# Nanobody designs against an archaeal HTH hxlR-type domain-containing protein

Target, an HTH hxlR-type domain-containing protein from Archaea: MVVAGNQVGANYLSKLTPVDQDITKEQSEECHLLHSAWNDLTKVWTLPVIHALSLKQPARFNELKRRIQNISATSLAERLNELDQRKVVERKVYPETPPRVEYALTKKGMELSEILGSLAEWVMKWDKTSNGTARANDEKVRAAVRSK

Starting nanobody (numbered sequentially, not by an antibody scheme): QVQLQESGGGLVAAGGSLRLSCAASGNTFKYLSMGWYRQAPGKERELVASIGASGSTNYADSVKGRFTISRDNAKNTVYLAMASLKPEDTAVYYCAAGPAFLGPRRARYPGAWDYWGQGTQVTVSS

The two are predicted to dock like this:
Amino acid sequence: MVVAGNQVGANYLSKLTPVDQDITKEQSEECHLLHSAWNDLTKVWTLPVIHALSLKQPARFNELKRRIQNISATSLAERLNELDQRKVVERKVYPETPPRVEYALTKKGMELSEILGSLAEWVMKWDKTSNGTARANDEKVRAAVRSK
Amino acid sequence: QVQLQESGGGLVAAGGSLRLSCAASGNTFKYLSMGWYRQAPGKERELVASIGASGSTNYADSVKGRFTISRDNAKNTVYLAMASLKPEDTAVYYCAAGPAFLGPRRARYPGAWDYWGQGTQVTVSS
């Protein structure tokens, strides 16, 4: 079993000259960081949560749950906590009675949501047979936002 | 709810310049994409420019190099600086707001935008 990131860097460096190893070591550290981010971002529900926030923010927990078809409360809570730990999402607590808790994308999270939106544009450009599905899902989420 | 109010429209000679402003109510402006649309008499409403919450910009081909969209989150305001104006730019200009990012294809679809202003008239005379 290979631990992601660390094993990739180690294998690659062992086949290089000392000078190439110095340059590639910096590239290996960048690869480790990207692999770590990749693993986090590809967890189930992570991208849908980021997308749902981008549609209308700030948002309360139950608003987000409604926007994401079939997500459980436990899964949503876990993803929001992980995204908060990575500073992609921030949790805002307002001292009301009862306390009001809202979630929003940070500057980092908004930049990431833009990258994800560009990926969707690329998919729509190249995949003519699934354009209707992407639009239908987006309209479903926007309709849920409007009904609030 | 977000309310949008355009200002800065008017009559200007061809070759002239004008700057439109759109002020947004509330405290959610920094999370929104902002856009400028225009509608000339007898024509469909068309996207002129958009700016995402992260600052990324998109322009219609007909205005590239002449128009600049910008935003000031501290003032809850988006701007459209228009230069080298042509009679063809005559239209009612509308401010719109929507999700944090709308790509070039989505931004051209009026249904993608959640909030709209009342519009401001720009008339370019020869």

All structures and all changes in binding described here were predicted by computation, and none was checked by measurement.

## CDR2 and the first half of CDR3

The first design combined S56T in CDR2 with P99W in CDR3 and ranked lower than the starting nanobody, which remained the template. Binder Ser56 had hydrogen-bonded to target Glu114, and Pro99 had rested against target Leu55 and Arg142. The new complex could not be modelled reliably, so the fate of those contacts was unknown.

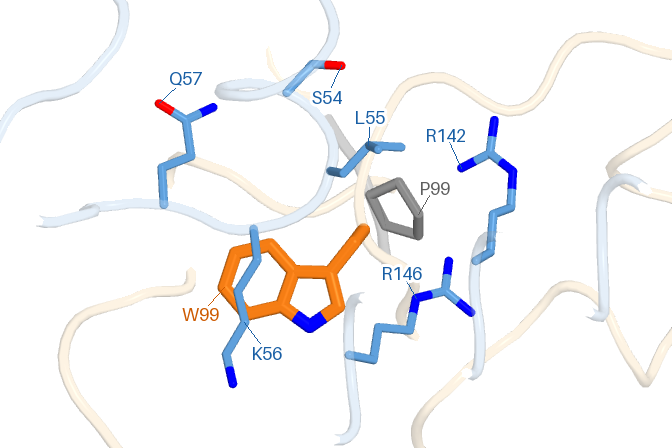
P99W near target Leu55 and Arg142, with the old side chain gray, the new one orange and target residues blue. These views use one predicted model apiece and draw its polar contacts as dashes; the text goes by what most predictions agree on, which may be fewer bonds.

With F101P and P104K, the nanobody ranked far lower. Its Phe101 had covered target Glu114 and Gly117, while Pro104 lay against target Glu121. Again no dependable binding arrangement emerged. Removing an aromatic ring and shifting a proline may have reshaped CDR3.

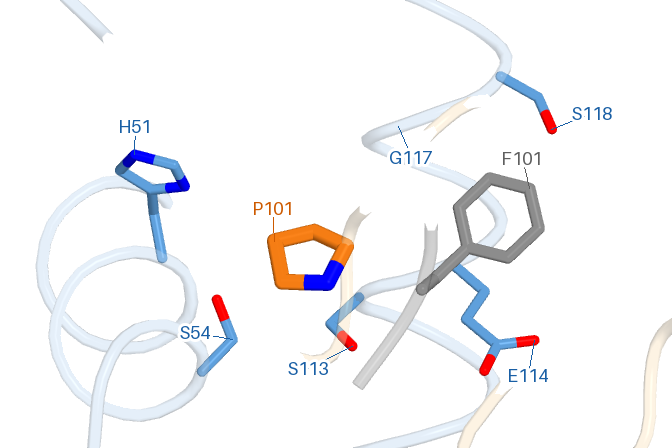
F101P beside target Glu114 and Gly117.

## The target's Glu114 and Arg142 helices

S54I together with G111E ranked higher and became the template. Binder Ser54 had touched target Glu111 and hydrogen-bonded to Glu114. Isoleucine gave up that bond but lay against both glutamates and Met110.

In CDR3, where Gly111 had only grazed target Arg142, the new glutamate formed a salt bridge with it and reached Arg146. Binder Tyr109 settled against target Asp138 and Val141. Binder Arg106 lost both its bridge to Asp138 and its unfavorable proximity to Arg142, and Ala112 lost a backbone bond to Arg142. Either replacement could have produced the gain.

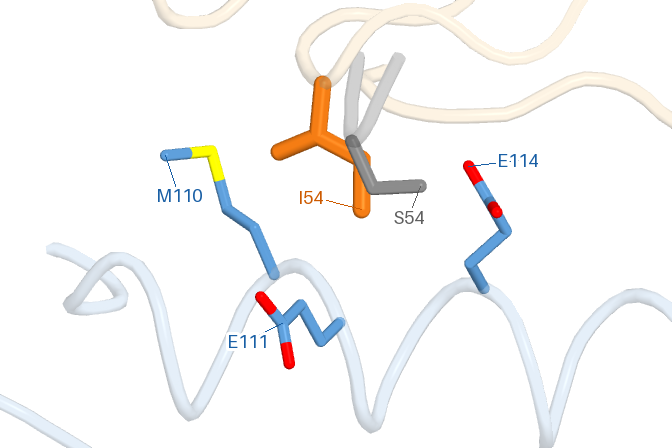
S54I among target Met110, Glu111 and Glu114.

A design carrying I54S and Y109N ranked far lower than this template. Serine recovered the bond to target Glu114 at the expense of isoleucine's broader contact. Binder Tyr109 had spanned target Asp138, Val141 and Arg142, whereas the shorter asparagine found no lasting partner. The salt bridge from binder Glu111 also disappeared, so several losses may have added up.

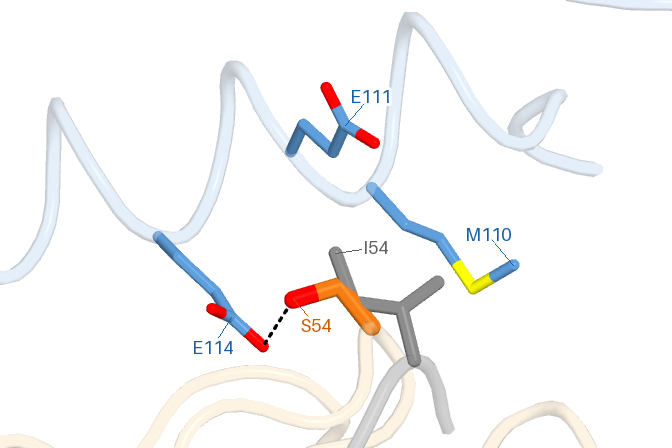
I54S next to target Met110, Glu111 and Glu114.

## The surface from Glu121 to Val145

The pair R106F and Y109F ranked higher, and both were carried forward. Binder Arg106 had formed a salt bridge with target Glu121 and touched Met124 and Val145. Phenylalanine kept the backbone hydrogen bond to Glu121 and nestled among Ala120, Glu121, Met124, Val141 and Val145, a largely nonpolar patch that plausibly suited a ring better than a charge.

Binder Phe109 retained tyrosine's footprint without the hydrogen bond to target Asp138, which now paired with binder Arg108. Binder Ala112 also reached target Val145. The two replacements were not tested separately.

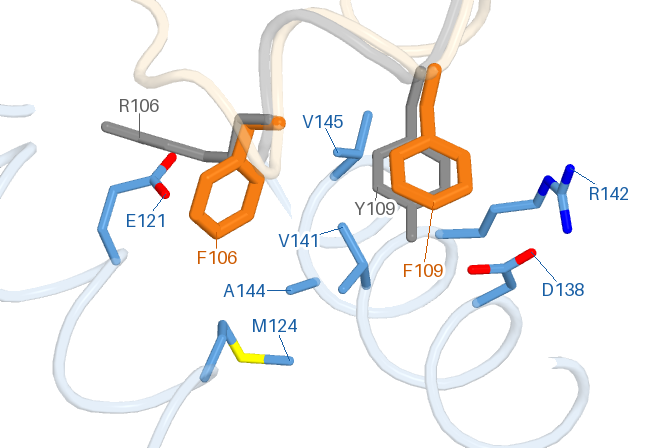
R106F and Y109F with target Glu121, Met124, Asp138, Val141, Arg142 and Val145.

On its own, R105L ranked higher and gave the next template. Binder Arg105 had stretched along target Met124, Lys125 and Val141. Leucine lay against Glu121 and Val141 and preserved the backbone bond to Glu121. Binder Gly103 added another backbone bond to that glutamate, although Arg108 lost its salt bridge. Removing a positive charge from beside target Lys125 may have helped, as may a closer fit of the loop around Glu121.

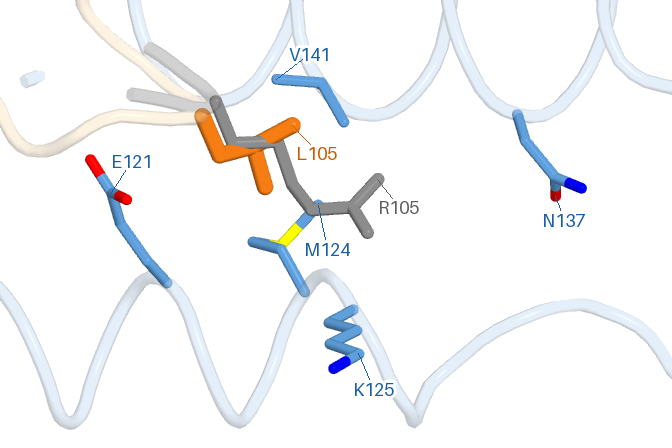
R105L near target Glu121, Met124, Lys125 and Val141.

## Around Pro58 and Met110

Combining Y31F in CDR1 with F101N produced a design that ranked lower. Binder Phe31 still met target Gln57, Pro58 and Ala104, but lacked the hydroxyl that had bonded to Lys92 and no longer touched Met110. Binder Asn101 exchanged the ring's contact with target Glu114 for hydrogen bonds to target Ser54 and the Ser113 backbone. Those new bonds apparently did not make up for the combined losses.

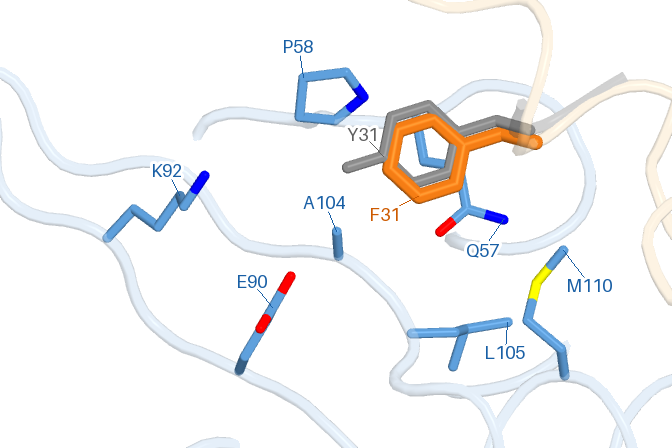
Y31F with target Gln57, Pro58, Lys92, Ala104 and Met110.

The single replacement I54H also ranked lower. Histidine hydrogen-bonded to target Glu111 and touched Lys107, but left Met110 and Glu114, which isoleucine had covered. Binder Tyr31 lost Met110 too. Despite the acidic neighbors, this spot seemed to reward nonpolar coverage more than a hydrogen bond.

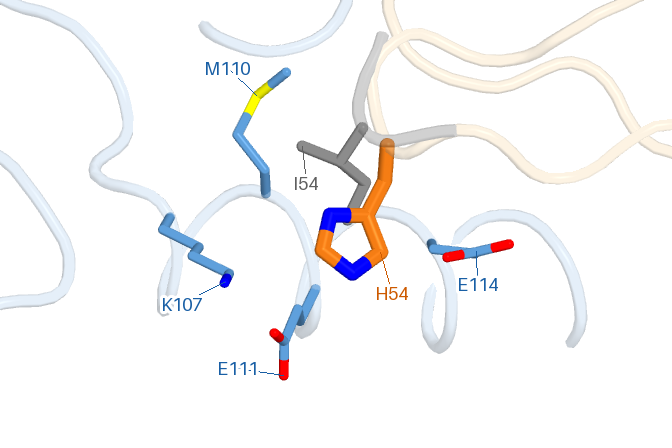
I54H beside target Lys107, Met110, Glu111 and Glu114.

## From Asp138 to Arg146

F109I ranked lower than the template. The binder's isoleucine kept target Val141 and Arg142 but no longer touched Asp138, and binder Glu111 lost its contact and salt bridge with target Arg146. Both side chains are hydrophobic, so the ring's reach and flat shape probably mattered.

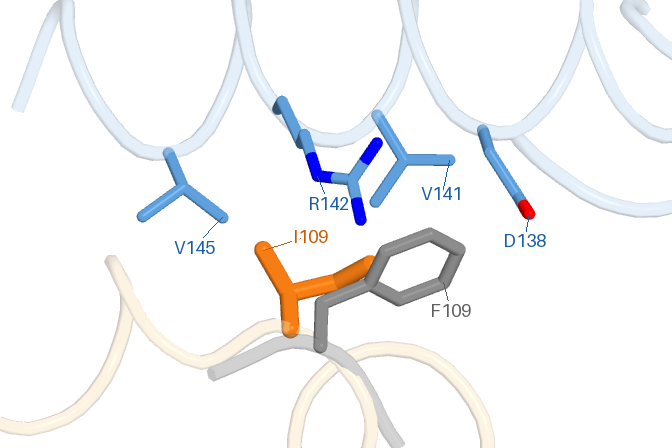
F109I against target Asp138, Val141 and Arg142.

When L105R was paired with E111V, the design ranked far lower. Binder Arg105 kept its backbone bond to target Glu121 but moved from Val141 to Lys125. Binder Val111 touched target Asp138 and Val141 and could not replace glutamate's salt bridges to Arg142 and Arg146. Binder Phe109 also came away from Asp138 and Arg142. Arginine had already fared worse at position 105, so the lost bridges were probably only part of the cost.

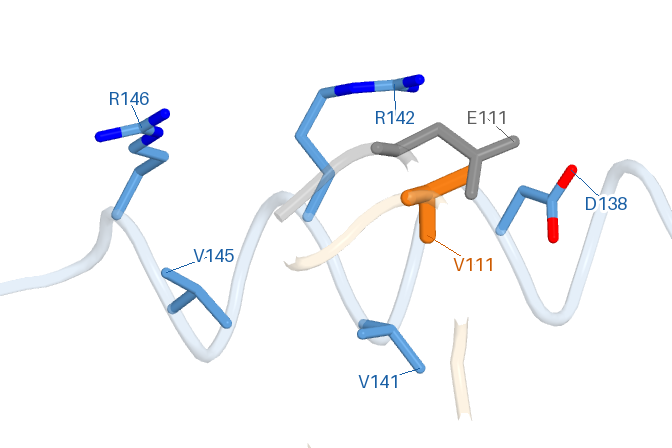
E111V near target Asp138, Val141, Arg142 and Arg146.

## Leu55 and the Glu121 helix

A design with two asparagines, P99N and F109N, ranked far lower. Binder Pro99 had leaned on target Leu55, which Asn99 only brushed. Asn109 again held no persistent contact, leaving the ring's site on target Asp138, Val141 and Arg142. Farther away, binder Tyr31 lost target Pro58, Lys92 and Ala104, suggesting that the disturbance spread across the interface.

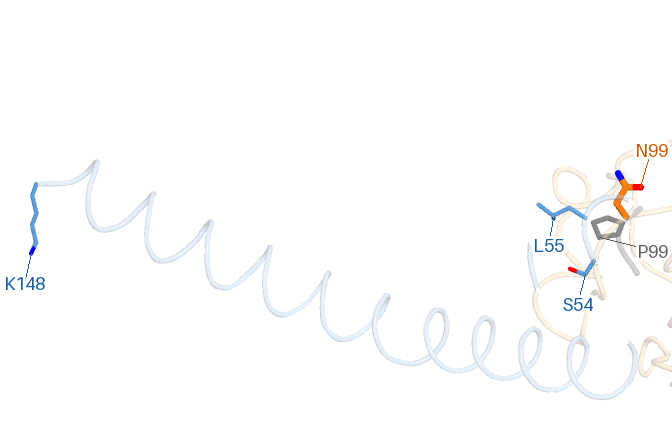
P99N next to target Ser54 and Leu55.

G103K, tested alone, ranked lower. The binder's lysine touched target Gly117, Ser118 and Glu121 and hydrogen-bonded to Ser118. However, the backbone bonds from binder positions 103, 105 and 106 to Glu121 all vanished, and Phe101 left target Gly117. Glycine probably let the loop approach the helix more closely than a long side chain could, even one opposite in charge to Glu121.

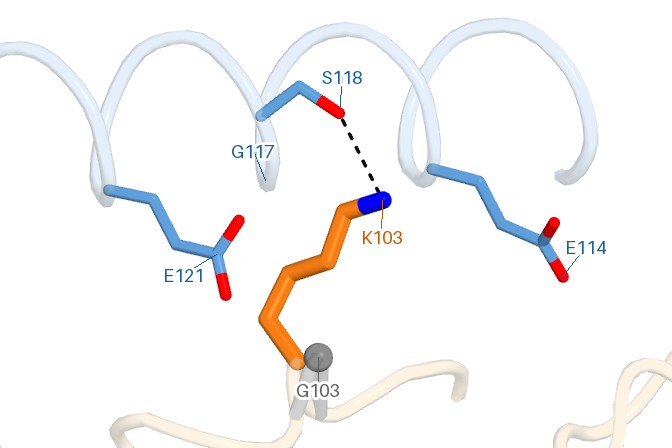
G103K with target Gly117, Ser118 and Glu121.

The neighboring replacements A100S and L102Y ranked far lower. Binder Ala100 had contacted target Ser54 and Met110, with a backbone-to-backbone hydrogen bond to Ser54, and serine kept only Met110. Binder Leu102 had scarcely met target Glu121, while tyrosine reached Leu55 and Val145. Binder Phe101 shifted from target Glu114 toward His51, Leu116 and Ala120, and Phe106 lost its bond to Glu121. The added contacts seemed to come at the price of the loop's backbone anchoring.

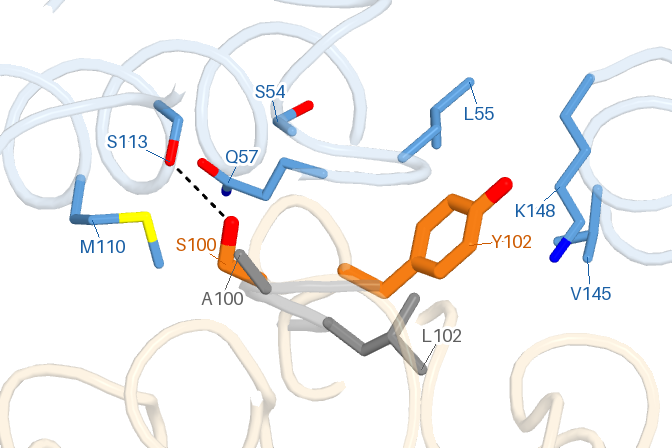
A100S and L102Y near target Ser54, Leu55, Met110 and Val145.

L105R with D114Y ranked lower. Binder Asp114 had made little contact with target Leu55, whereas tyrosine lay against it and bonded to its backbone. Binder Arg105 returned to target Lys125, and Arg108 regained its bridge to Asp138, but Gly103 lost its bond to Glu121. This mirrored the earlier comparison at position 105, so the effect of the tyrosine itself stayed unclear.

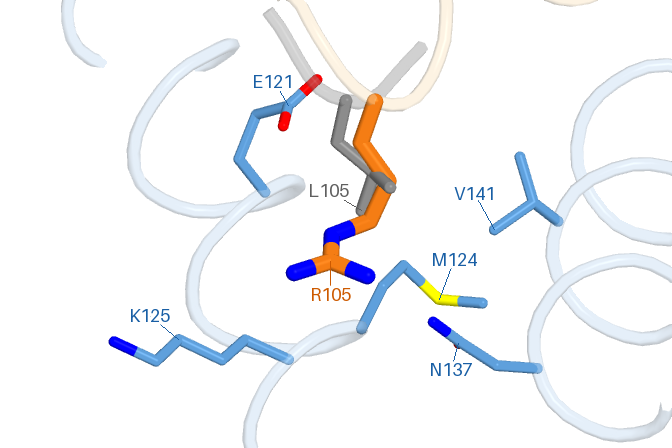
L105R beside target Glu121, Lys125 and Val141.

The design containing P99D and A107I ranked far lower. Binder Asp99 touched target Lys56 in place of proline's partner, Leu55. Binder Ala107 had been marginal to the interface, near target Glu121, and isoleucine made no consistent contact. Binder Ala100 lost its backbone bond to target Ser54, and Phe106 lost Ala120. Proline's rigidity may have helped position the loop, though no design changed it alone.

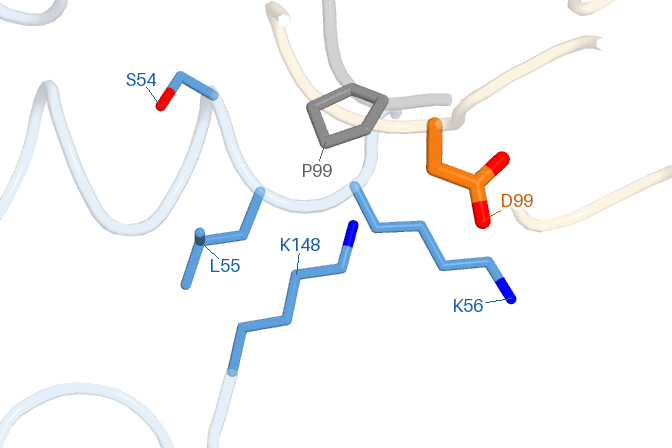
P99D with target Ser54, Leu55 and Lys56.

## The Gln57–Pro58 loop

Y31I plus L102I ranked far lower. Binder Tyr31 had joined target Gln57, Pro58, Ala104 and Met110 while bonding to Lys92, and Leu102 had hardly contacted the target. Losing the tyrosine was the likelier cause, but the predicted complex was too uncertain to show what either isoleucine did.

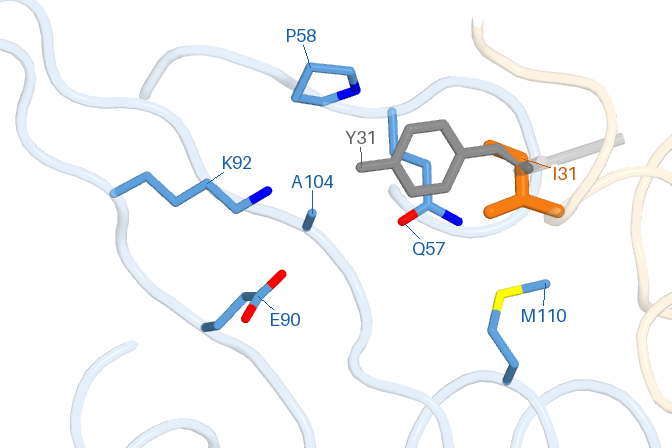
Y31I near target Gln57, Pro58, Lys92, Ala104 and Met110.

Y31L combined with F101V likewise ranked far lower. Binder Leu31 kept target Gln57 and Met110 but lost Pro58, Ala104 and the Lys92 bond. Binder Val101 touched target Ser113 and Glu114 but not Gly117, and Phe106 lost Ala120 and its backbone bond to Glu121. The smaller aliphatic side chains apparently could not stand in for the two rings.

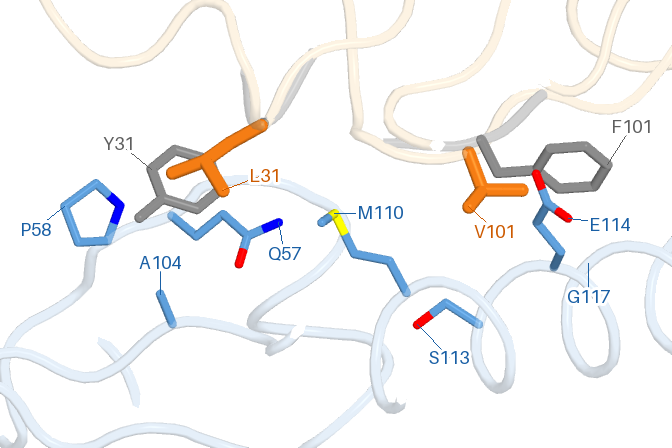
Y31L and F101V with target Gln57, Pro58, Met110, Ser113, Glu114 and Gly117.

## What the target favors

The best design carried S54I, R105L, R106F, Y109F and G111E. It ranked far higher than the starting nanobody, and its interface was predicted with confidence.

Its sequence: QVQLQESGGGLVAAGGSLRLSCAASGNTFKYLSMGWYRQAPGKERELVASIGAIGSTNYADSVKGRFTISRDNAKNTVYLAMASLKPEDTAVYYCAAGPAFLGPLFARFPEAWDYWGQGTQVTVSS

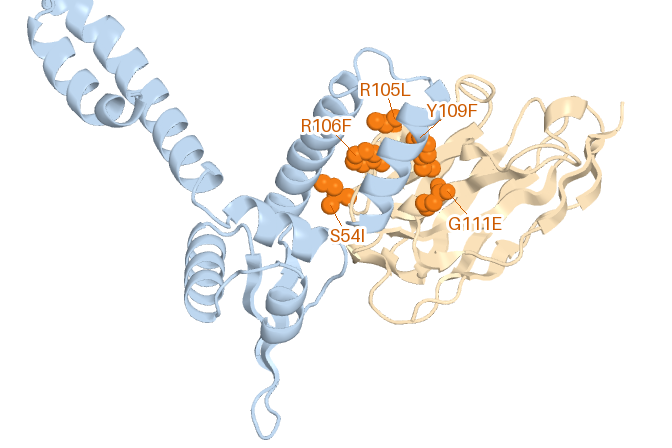
The whole final complex, with the target pale blue, the binder pale orange and side chains that differ from the start as orange spheres.

The predictions favored a nonpolar CDR3 face against target Ala120, Met124, Val141 and Val145, with leucine at binder position 105 and aromatic rings at 106 and 109. Beside it, a glutamate at binder position 111 complemented target Arg142 and Arg146. Target Glu121 was best engaged through the binder's backbone, with glycine kept at 103. At the other end of the site, the predictions favored binder Ile54 over target Met110 and Tyr31 between target Pro58 and Lys92.

Binder Pro99, Ala100 and Phe101 appeared to seat CDR3 against target Leu55, Ser54 and Gly117, respectively. The evidence for these, and for positions 31, 106 and 111, came only from paired replacements.

The modelled results argued against arginine at binder position 105, lysine at 103, histidine at 54 and smaller side chains in place of the interface rings. New hydrogen bonds or extra contacts did not pay off when they came with the loss of nonpolar contacts or of the backbone bonds to target Ser54 and Glu121.